Minibinder design against a CoA-binding domain

The target is a CoA-binding domain from Candidatus Aminicenantes, possibly part of a larger protein. Its site combines helices with loops and offers nonpolar side chains, backbone polar groups and charged residues.

Target sequence: MNGARNKINEFLNEKEIAVVGASRNPAKYGNIVFKKLKSAGYLVYPVNPRADLVDGQRAYPDLASLPETVRAAVVVVPPEISEKIAAQAVAAGFRYIWFQPGAESETAISLLEAAGISVIHGTCLLVRVSP

Starting binder, 78 residues: SEREELLLYVASGMMGMRFGDPEKQARKVARAWKKAGLSEKEAREMLEEALRIVEEVAPQLADPNTIREIIKAFREVQ

Computed backbone of the complex, before any changes:
């Protein structure tokens, strides 16, 4: 359990965080996560291949299009999409990936771990970030 | 503590039921309780506590109906 808390702390020490699955719909889980991180002071990058803007910010179509300094992503998409995101994260050299509840794929987790990427799952970011 | 982590796992699962497959999430929570040896009474108490956490951190995701669905899954997974 100390290892899981260390991973969460390391993730939350990153200043720049991508949110995969951020949307324009304020009631959607991804939008709630995006806004929580922004209000907590993070530089947040919405990733959504189907939107040009999220909450008035430029949305990025994939992980490869993000600035190279972005090394952490929270993932709020269905499991089959999470598998594609995991492949992108490996290719783009991400360091930390956090799957929200409902987004997990054992295949995606295994792929990331084999590449040496720190993976968080089984806990929701919303209960870990300070107001 | 192990209880605190289980509580946060349950609250996380409740929020996950609003996303993706709610039955699958409910079964994941139920299996974690069976592994931890909780009685149905203890499970219900933890659910009420977890719902209060969800209400505090993300009221848009708080849904009391998730309690009924998770208890149903708890009874089914034996």
């Amino acid at each position: 359990m100390n290892g899981a808390r260390n991973k969460i702390n390391e993730f939350l020490n990153e200043k720049e965080i991508a949110v995969v699955g951020a949307s324009r719909n304020p009631a959607k889980y991804g939008n709630i996560v995006f806004k929580k991180l922004k209000s907590a002071g993070y530089l947040v990058y919405p990733v959504n291949p189907r939107a040009d803007l999220v909450d008035g910010q430029r949305a990025y179509p994939d992980l490869a299009s993000l600035p190279e300094t972005v090394r952490a992503a929270v993932v709020v998409v269905p499991p089959e999409i999470s598998e594609k995101i995991a492949a992108q994260a490996v290719a783009a050299g991400f360091r930390y990936i956090w799957f929200q509840p409902g987004a997990e794929s054992e295949t995606a987790i295994s792929l990331l771990e084999a590449a040496g990427i720190s993976v968080i799952h089984g806990t929701c970011l919303l209960v870990r970030v300070s107001p | 503590s192990e209880r605190e982590e289980l509580l946060l796992y349950v609250a996380s699962g409740m929020m996950g039921m609003r996303f993706g497959d709610p039955e699958k999430q409910a079964r994941k929570v139920a299996r974690a309780w069976k592994k931890a040896g909780l009685s149905e009474k203890e499970a219900r108490e933890m659910l009420e506590e977890a719902l209060r956490i969800v209400e505090e951190v993300a009221p848009q995701l708080a849904d009391p109906n998730t309690i009924r669905e998770i208890i149903k899954a708890f009874r089914e997974v034996q």

All structures here, and every gain, loss or lack of change, are computed estimates rather than measurements. Each mutant carries replacements in the binder and is compared with the parent sequence, the best design up to that point.

1. With glutamate 5 to glutamine and valine 57 to alanine, predicted affinity decreases. In the parent, Glu5 on the first helix forms salt bridges with target Arg5 and Arg128, while Val57 on the third helix grazes target Leu126 and Val127. The mutant cannot be placed reliably on the target. Losing the negative charge is a plausible cause, though the shorter side chain at 57 may contribute.

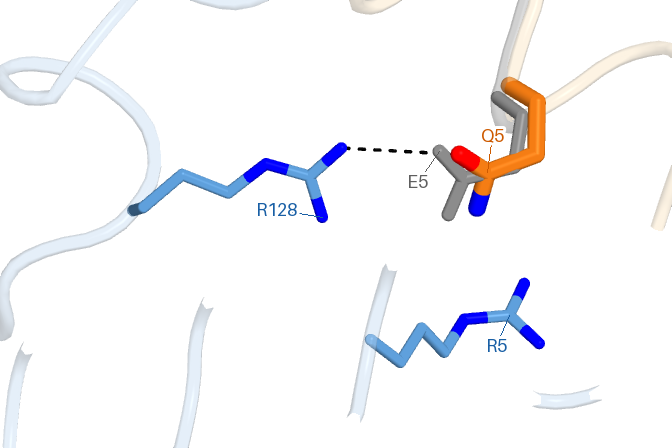
Glutamate 5 to glutamine beside target Arg5 and Arg128, with the old side chain gray, the new one orange and target residues blue. Here and below, any dashes link polar atoms that lie close in one sampled model; some don't hold up in repeat predictions, and the text doesn't count them.

2. Methionine 15 to arginine with valine 57 to leucine is predicted to be very harmful. Binder Met15, on the first helix, rests against target Cys124 and Leu126, and the mutant has no dependable binding mode. Arginine probably brings a charge into a nonpolar patch, and the larger Leu57 could crowd the same area.

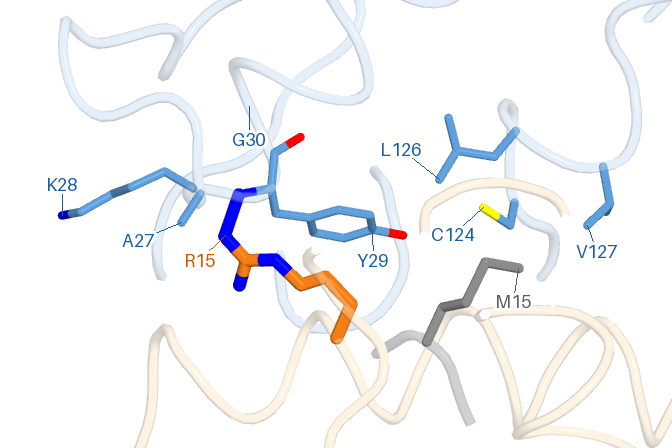
Methionine 15 to arginine, shown with target Tyr29, Cys124, Leu126 and Val127.

3. For methionine 15 to phenylalanine with glycine 16 to glutamine, predicted affinity falls sharply. Binder Gly16 lies just within reach of target Tyr29 and Pro101. The mutant's position is uncertain, so its contacts cannot be read. A rigid ring may fit less well than flexible methionine, or there may be no room for a side chain at 16.

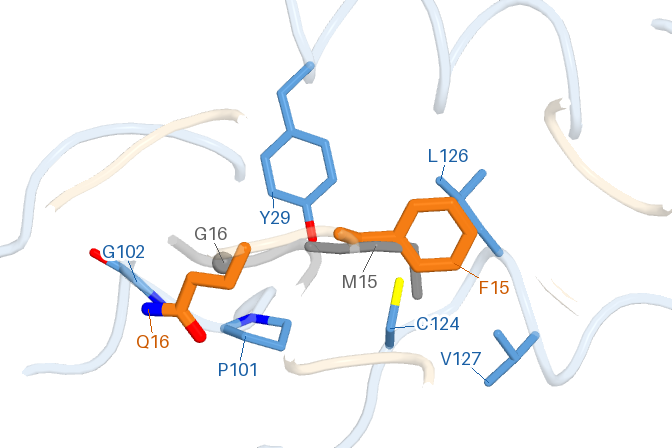
Methionine 15 to phenylalanine and glycine 16 to glutamine, near target Tyr29, Pro101, Cys124 and Leu126.

4. Serine 12 to tyrosine with glycine 16 to leucine is computed to be strongly unfavorable. Binder Ser12 sits against target Thr123 and Cys124 and hydrogen bonds to the Cys124 backbone. No convincing complex forms in the model. Both replacements add bulk to the same face of the first helix, which likely prevents its close approach.

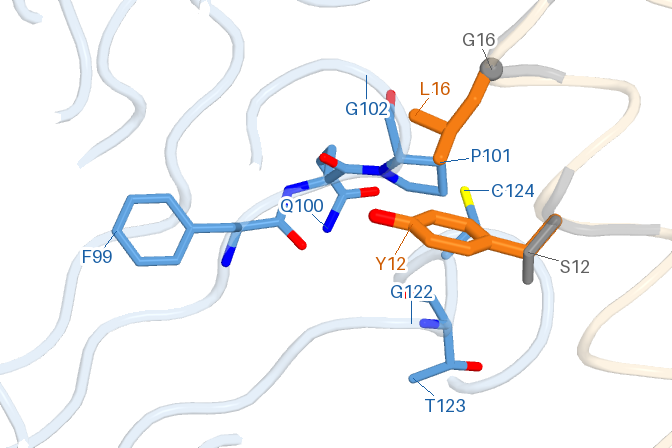
Serine 12 to tyrosine and glycine 16 to leucine, overlaid on the parent's pose near target Pro101, Gly102, Thr123 and Cys124.

5. Predicted affinity increases with arginine 3 to glutamate and phenylalanine 19 to leucine. Binder position 3 has no lasting target contact before or after. Leu19, at the end of the first helix, keeps the ring's contacts with target Tyr29, Val76, Val77, Gly102 and Ala103 but loses Pro78. Elsewhere, binder Met15 gains packing with target Tyr29 and binder Gln25 with target Gly102, while binder Tyr9 loses its packing on target Gly122. Leucine seems to suit this nonpolar pocket, but the gain cannot be assigned to either replacement. This mutant becomes the parent sequence.

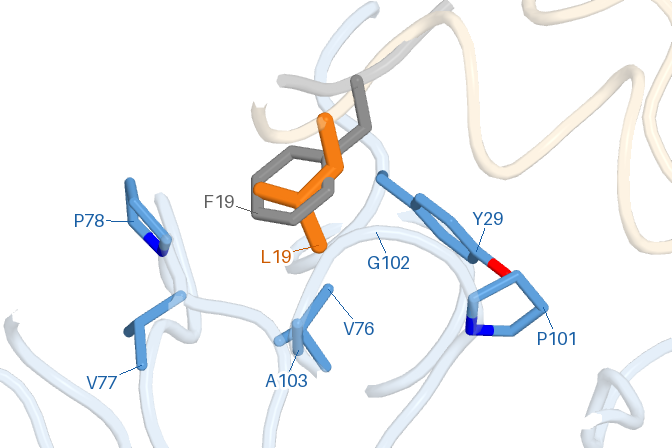
Phenylalanine 19 to leucine among target Tyr29, Val76, Val77, Pro78, Gly102 and Ala103.

6. Leucine 19 to phenylalanine with glycine 20 to asparagine is predicted to be helpful. The restored ring touches the same target residues as leucine, and the packing just gained by binder Met15 and Gln25 disappears. In the binder's loop, Gly20 only brushes target Pro79 and Gly102, whereas Asn20 lies against Gly102 and hydrogen bonds to its backbone. A short amide suits an accessible backbone group and may explain the gain, although it is not tested alone. The new parent carries Glu3, Phe19 and Asn20.

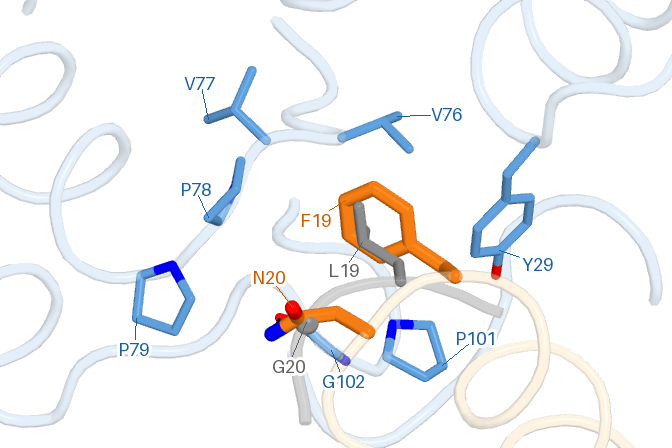
Leucine 19 to phenylalanine and glycine 20 to asparagine, with target Tyr29, Val76, Val77, Pro79 and Gly102.

7. Glutamine 60 to methionine with leucine 61 to isoleucine brings a large decrease in predicted affinity. These binder loop residues keep their partners: position 60 meets target Ile32, and position 61 meets target Tyr29 and Ile32. The contacts do not explain the loss. Isoleucine branches closer to the backbone than leucine and might strain the loop.

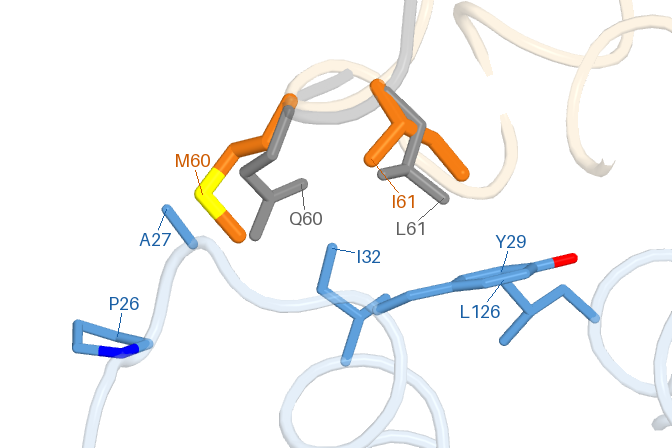
Glutamine 60 to methionine and leucine 61 to isoleucine, beside target Tyr29 and Ile32.

8. Glycine 16 to tyrosine with glutamine 25 to methionine is predicted to be highly harmful. In the parent, Gln25 on the second helix only skims target Pro101, Gly102 and Glu104. The mutant finds no reliable position. Glutamine, leucine and tyrosine at 16 all accompany this result, which suggests a lack of space there, though each comes with another replacement.

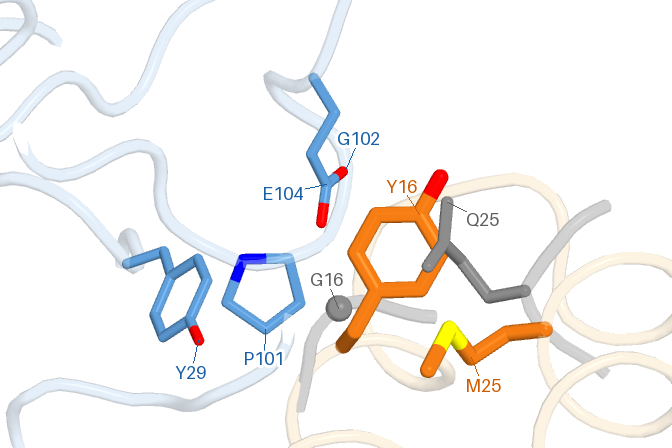
Glycine 16 to tyrosine and glutamine 25 to methionine, near target Tyr29, Pro101, Gly102 and Glu104.

9. With lysine 28 to arginine and tryptophan 33 to methionine, predicted affinity rises. Both sit on the binder's second helix. Arg28 keeps the salt bridge that lysine makes with target Glu104, and position 33 has no persistent target contact in either form. Arginine's flat, charged end may pair better with the carboxylate, or Met33 may act within the binder; the unchanged contacts do not settle this. Both replacements join the parent sequence.

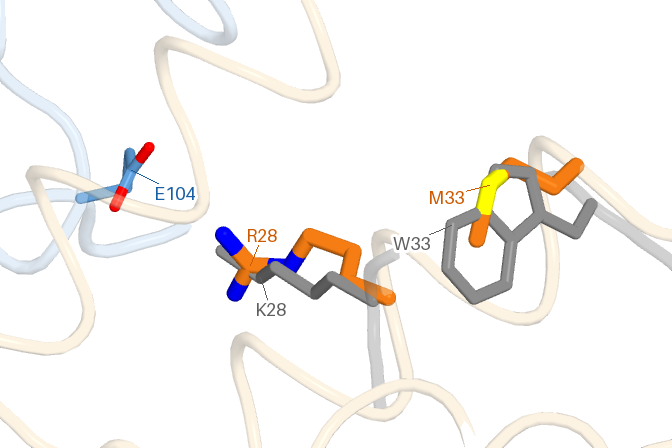
Lysine 28 to arginine and tryptophan 33 to methionine, with target Glu104.

10. Serine 12 to phenylalanine with phenylalanine 19 to valine is computed to be very unfavorable. The model gives no trustworthy complex. A ring at binder position 12 cannot reproduce serine's hydrogen bond to target Cys124 and is probably too large, while valine may be too short to fill the pocket by target Val76 and Val77.

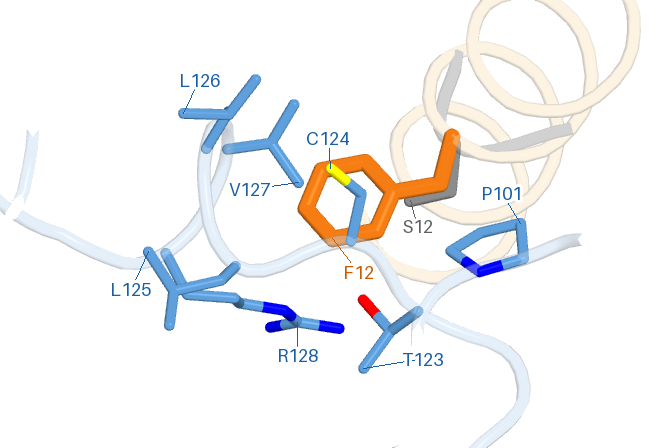
Serine 12 to phenylalanine, overlaid on the parent's pose near target Pro101, Thr123 and Cys124.

11. Asparagine 20 to histidine with isoleucine 53 to methionine is predicted to be harmless, with no clear gain. Binder His20 gives up the hydrogen bond to target Gly102 but lies against target Pro78, Pro79 and Gly102. On the third helix, Met53 packs against target Val127, which isoleucine hardly reaches. The added packing may offset the lost bond. The parent keeps Asn20 and Ile53.

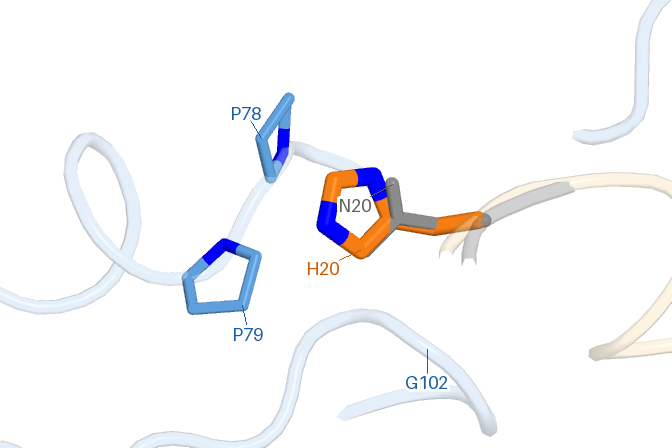
Asparagine 20 to histidine beside target Pro78, Pro79 and Gly102.

12. Predicted affinity falls steeply with leucine 8 to alanine and phenylalanine 19 to tyrosine. On the first helix, Leu8 covers target Val127, whereas Ala8 makes only slight contact with target Val127 and Arg128. Binder Tyr19 retains the ring's packing and adds hydrogen bonds to the backbone of target Val76 and Val77. Extra hydrogen bonds therefore do not guarantee improvement: lost nonpolar contact at 8, or the cost of burying a hydroxyl, may outweigh them.

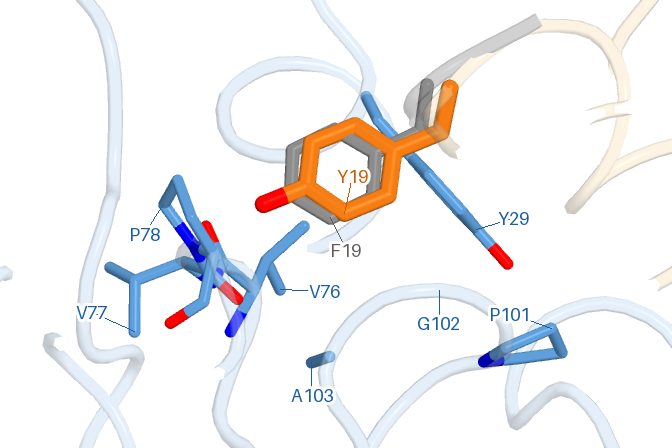
Phenylalanine 19 to tyrosine among target Tyr29, Val76, Val77, Gly102 and Ala103.

13. Glutamate 5 to tyrosine with serine 12 to lysine greatly decreases predicted affinity. The binder's placement becomes uncertain. Tyrosine has no charge to pair with target Arg5 and Arg128, and lysine puts a long, charged side chain where serine fits against target Thr123 and Cys124. Either could unseat the first helix.

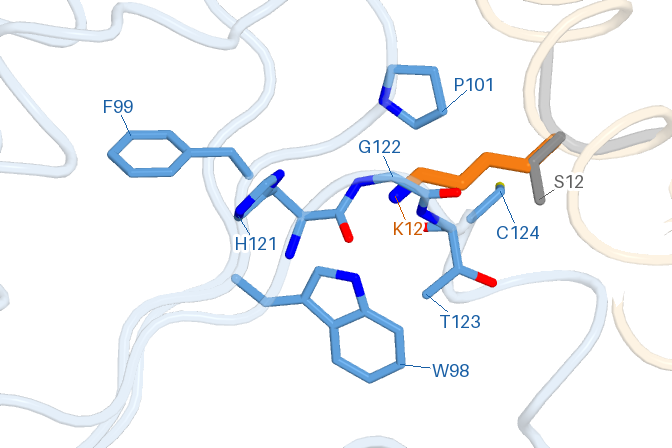
Serine 12 to lysine, overlaid on the parent's pose near target Pro101, Gly122, Thr123 and Cys124.

14. Glutamine 25 to tryptophan with arginine 28 to threonine is computed to be markedly unfavorable. Binder Trp25 packs against target Pro101 and Glu104, where glutamine only grazes target Pro101 and Gly102. The short, neutral Thr28 loses the salt bridge to target Glu104 and makes no stable contact. The new ring seems a poor exchange for the charge pair, and may itself be unwelcome beside a carboxylate.

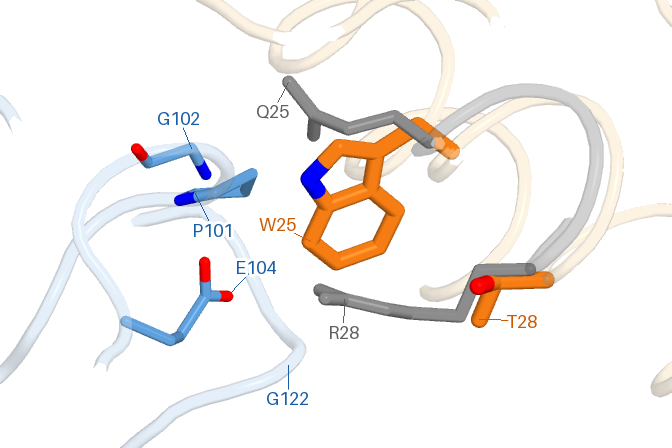
Glutamine 25 to tryptophan and arginine 28 to threonine, with target Pro101, Gly102 and Glu104.

15. For glutamate 5 to glutamine with asparagine 20 to arginine, predicted affinity falls a long way. Binder Gln5 hydrogen bonds to target Arg128 in place of the salt bridges to Arg5 and Arg128. Binder Arg20 touches target Pro78 and Gly102 without the backbone hydrogen bond. The His20 mutant also lacks that bond yet matches its parent, so the lost charge at 5 or the new one at 20 is a likelier cause.

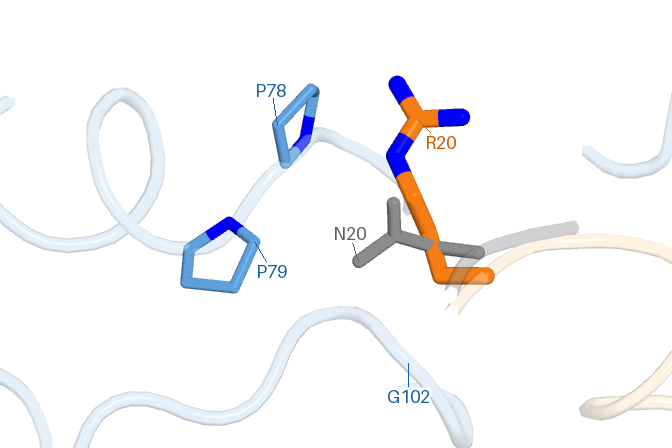
Asparagine 20 to arginine beside target Pro78, Pro79 and Gly102.

16. Glutamate 5 to glutamine with serine 12 to glycine is predicted to be severely harmful. Binder Gln5 again retains only a hydrogen bond to target Arg128. Binder Gly12 loses serine's packing and hydrogen bond, merely brushing target Pro101 and Cys124, and glycine can also loosen a helix. With the earlier mutants, this suggests that position 12 needs a small polar side chain, although it never changes alone.

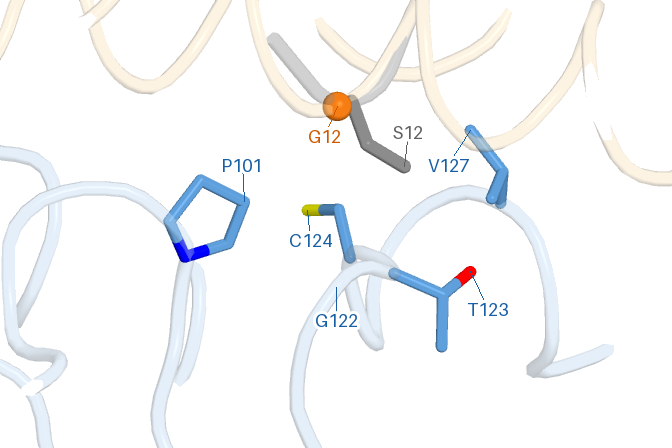
Serine 12 to glycine near target Pro101, Thr123 and Cys124.

The best design overall is mutant 9, which differs from the start by arginine 3 to glutamate, glycine 20 to asparagine, lysine 28 to arginine and tryptophan 33 to methionine. Its predicted affinity is much higher than the start's, and its interface is modelled with confidence.

Final binder: SEEEELLLYVASGMMGMRFNDPEKQARRVARAMKKAGLSEKEAREMLEEALRIVEEVAPQLADPNTIREIIKAFREVQ

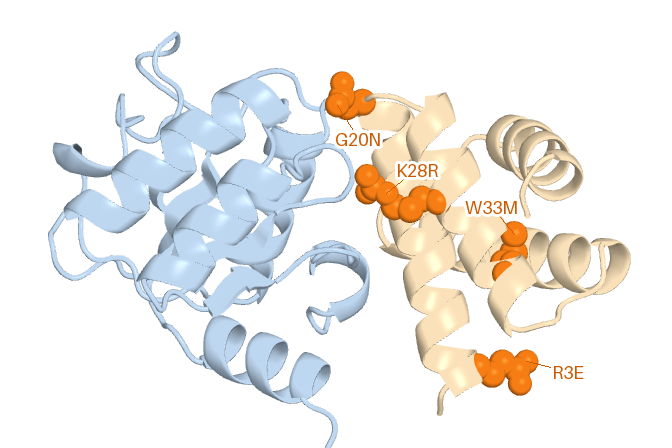
The final complex, with the target pale blue, the binder pale orange and side chains that differ from the start as orange spheres.

The predictions favor a binder whose first helix lies close against the target, with nonpolar packing supported by charge pairs. Along that helix they favor Glu5 opposite target Arg5 and Arg128, Leu8 on Val127, Tyr9 on Gly122, a small Ser12 bonded to the Cys124 backbone, flexible Met15 on Cys124 and Leu126, and glycine at 16. Binder position 19 suits phenylalanine or leucine in the pocket by target Tyr29, Val76 and Val77. Beyond the helix, they favor binder Asn20 at target Gly102, with histidine apparently tolerated, and a positive side chain at 28 facing target Glu104. Binder Val57 on target Leu126, and binder Gln60 and Leu61 on target Ile32, complete the interface.

Because replacements come in pairs, rules for single positions remain inferences. The predictions argue against removing the binder's charge at 5 or 28, adding bulk at 12 or 16, trimming 8 or 12, replacing Met15 with arginine or a ring, and altering 60 and 61 together, even when a change preserves contacts or adds new ones.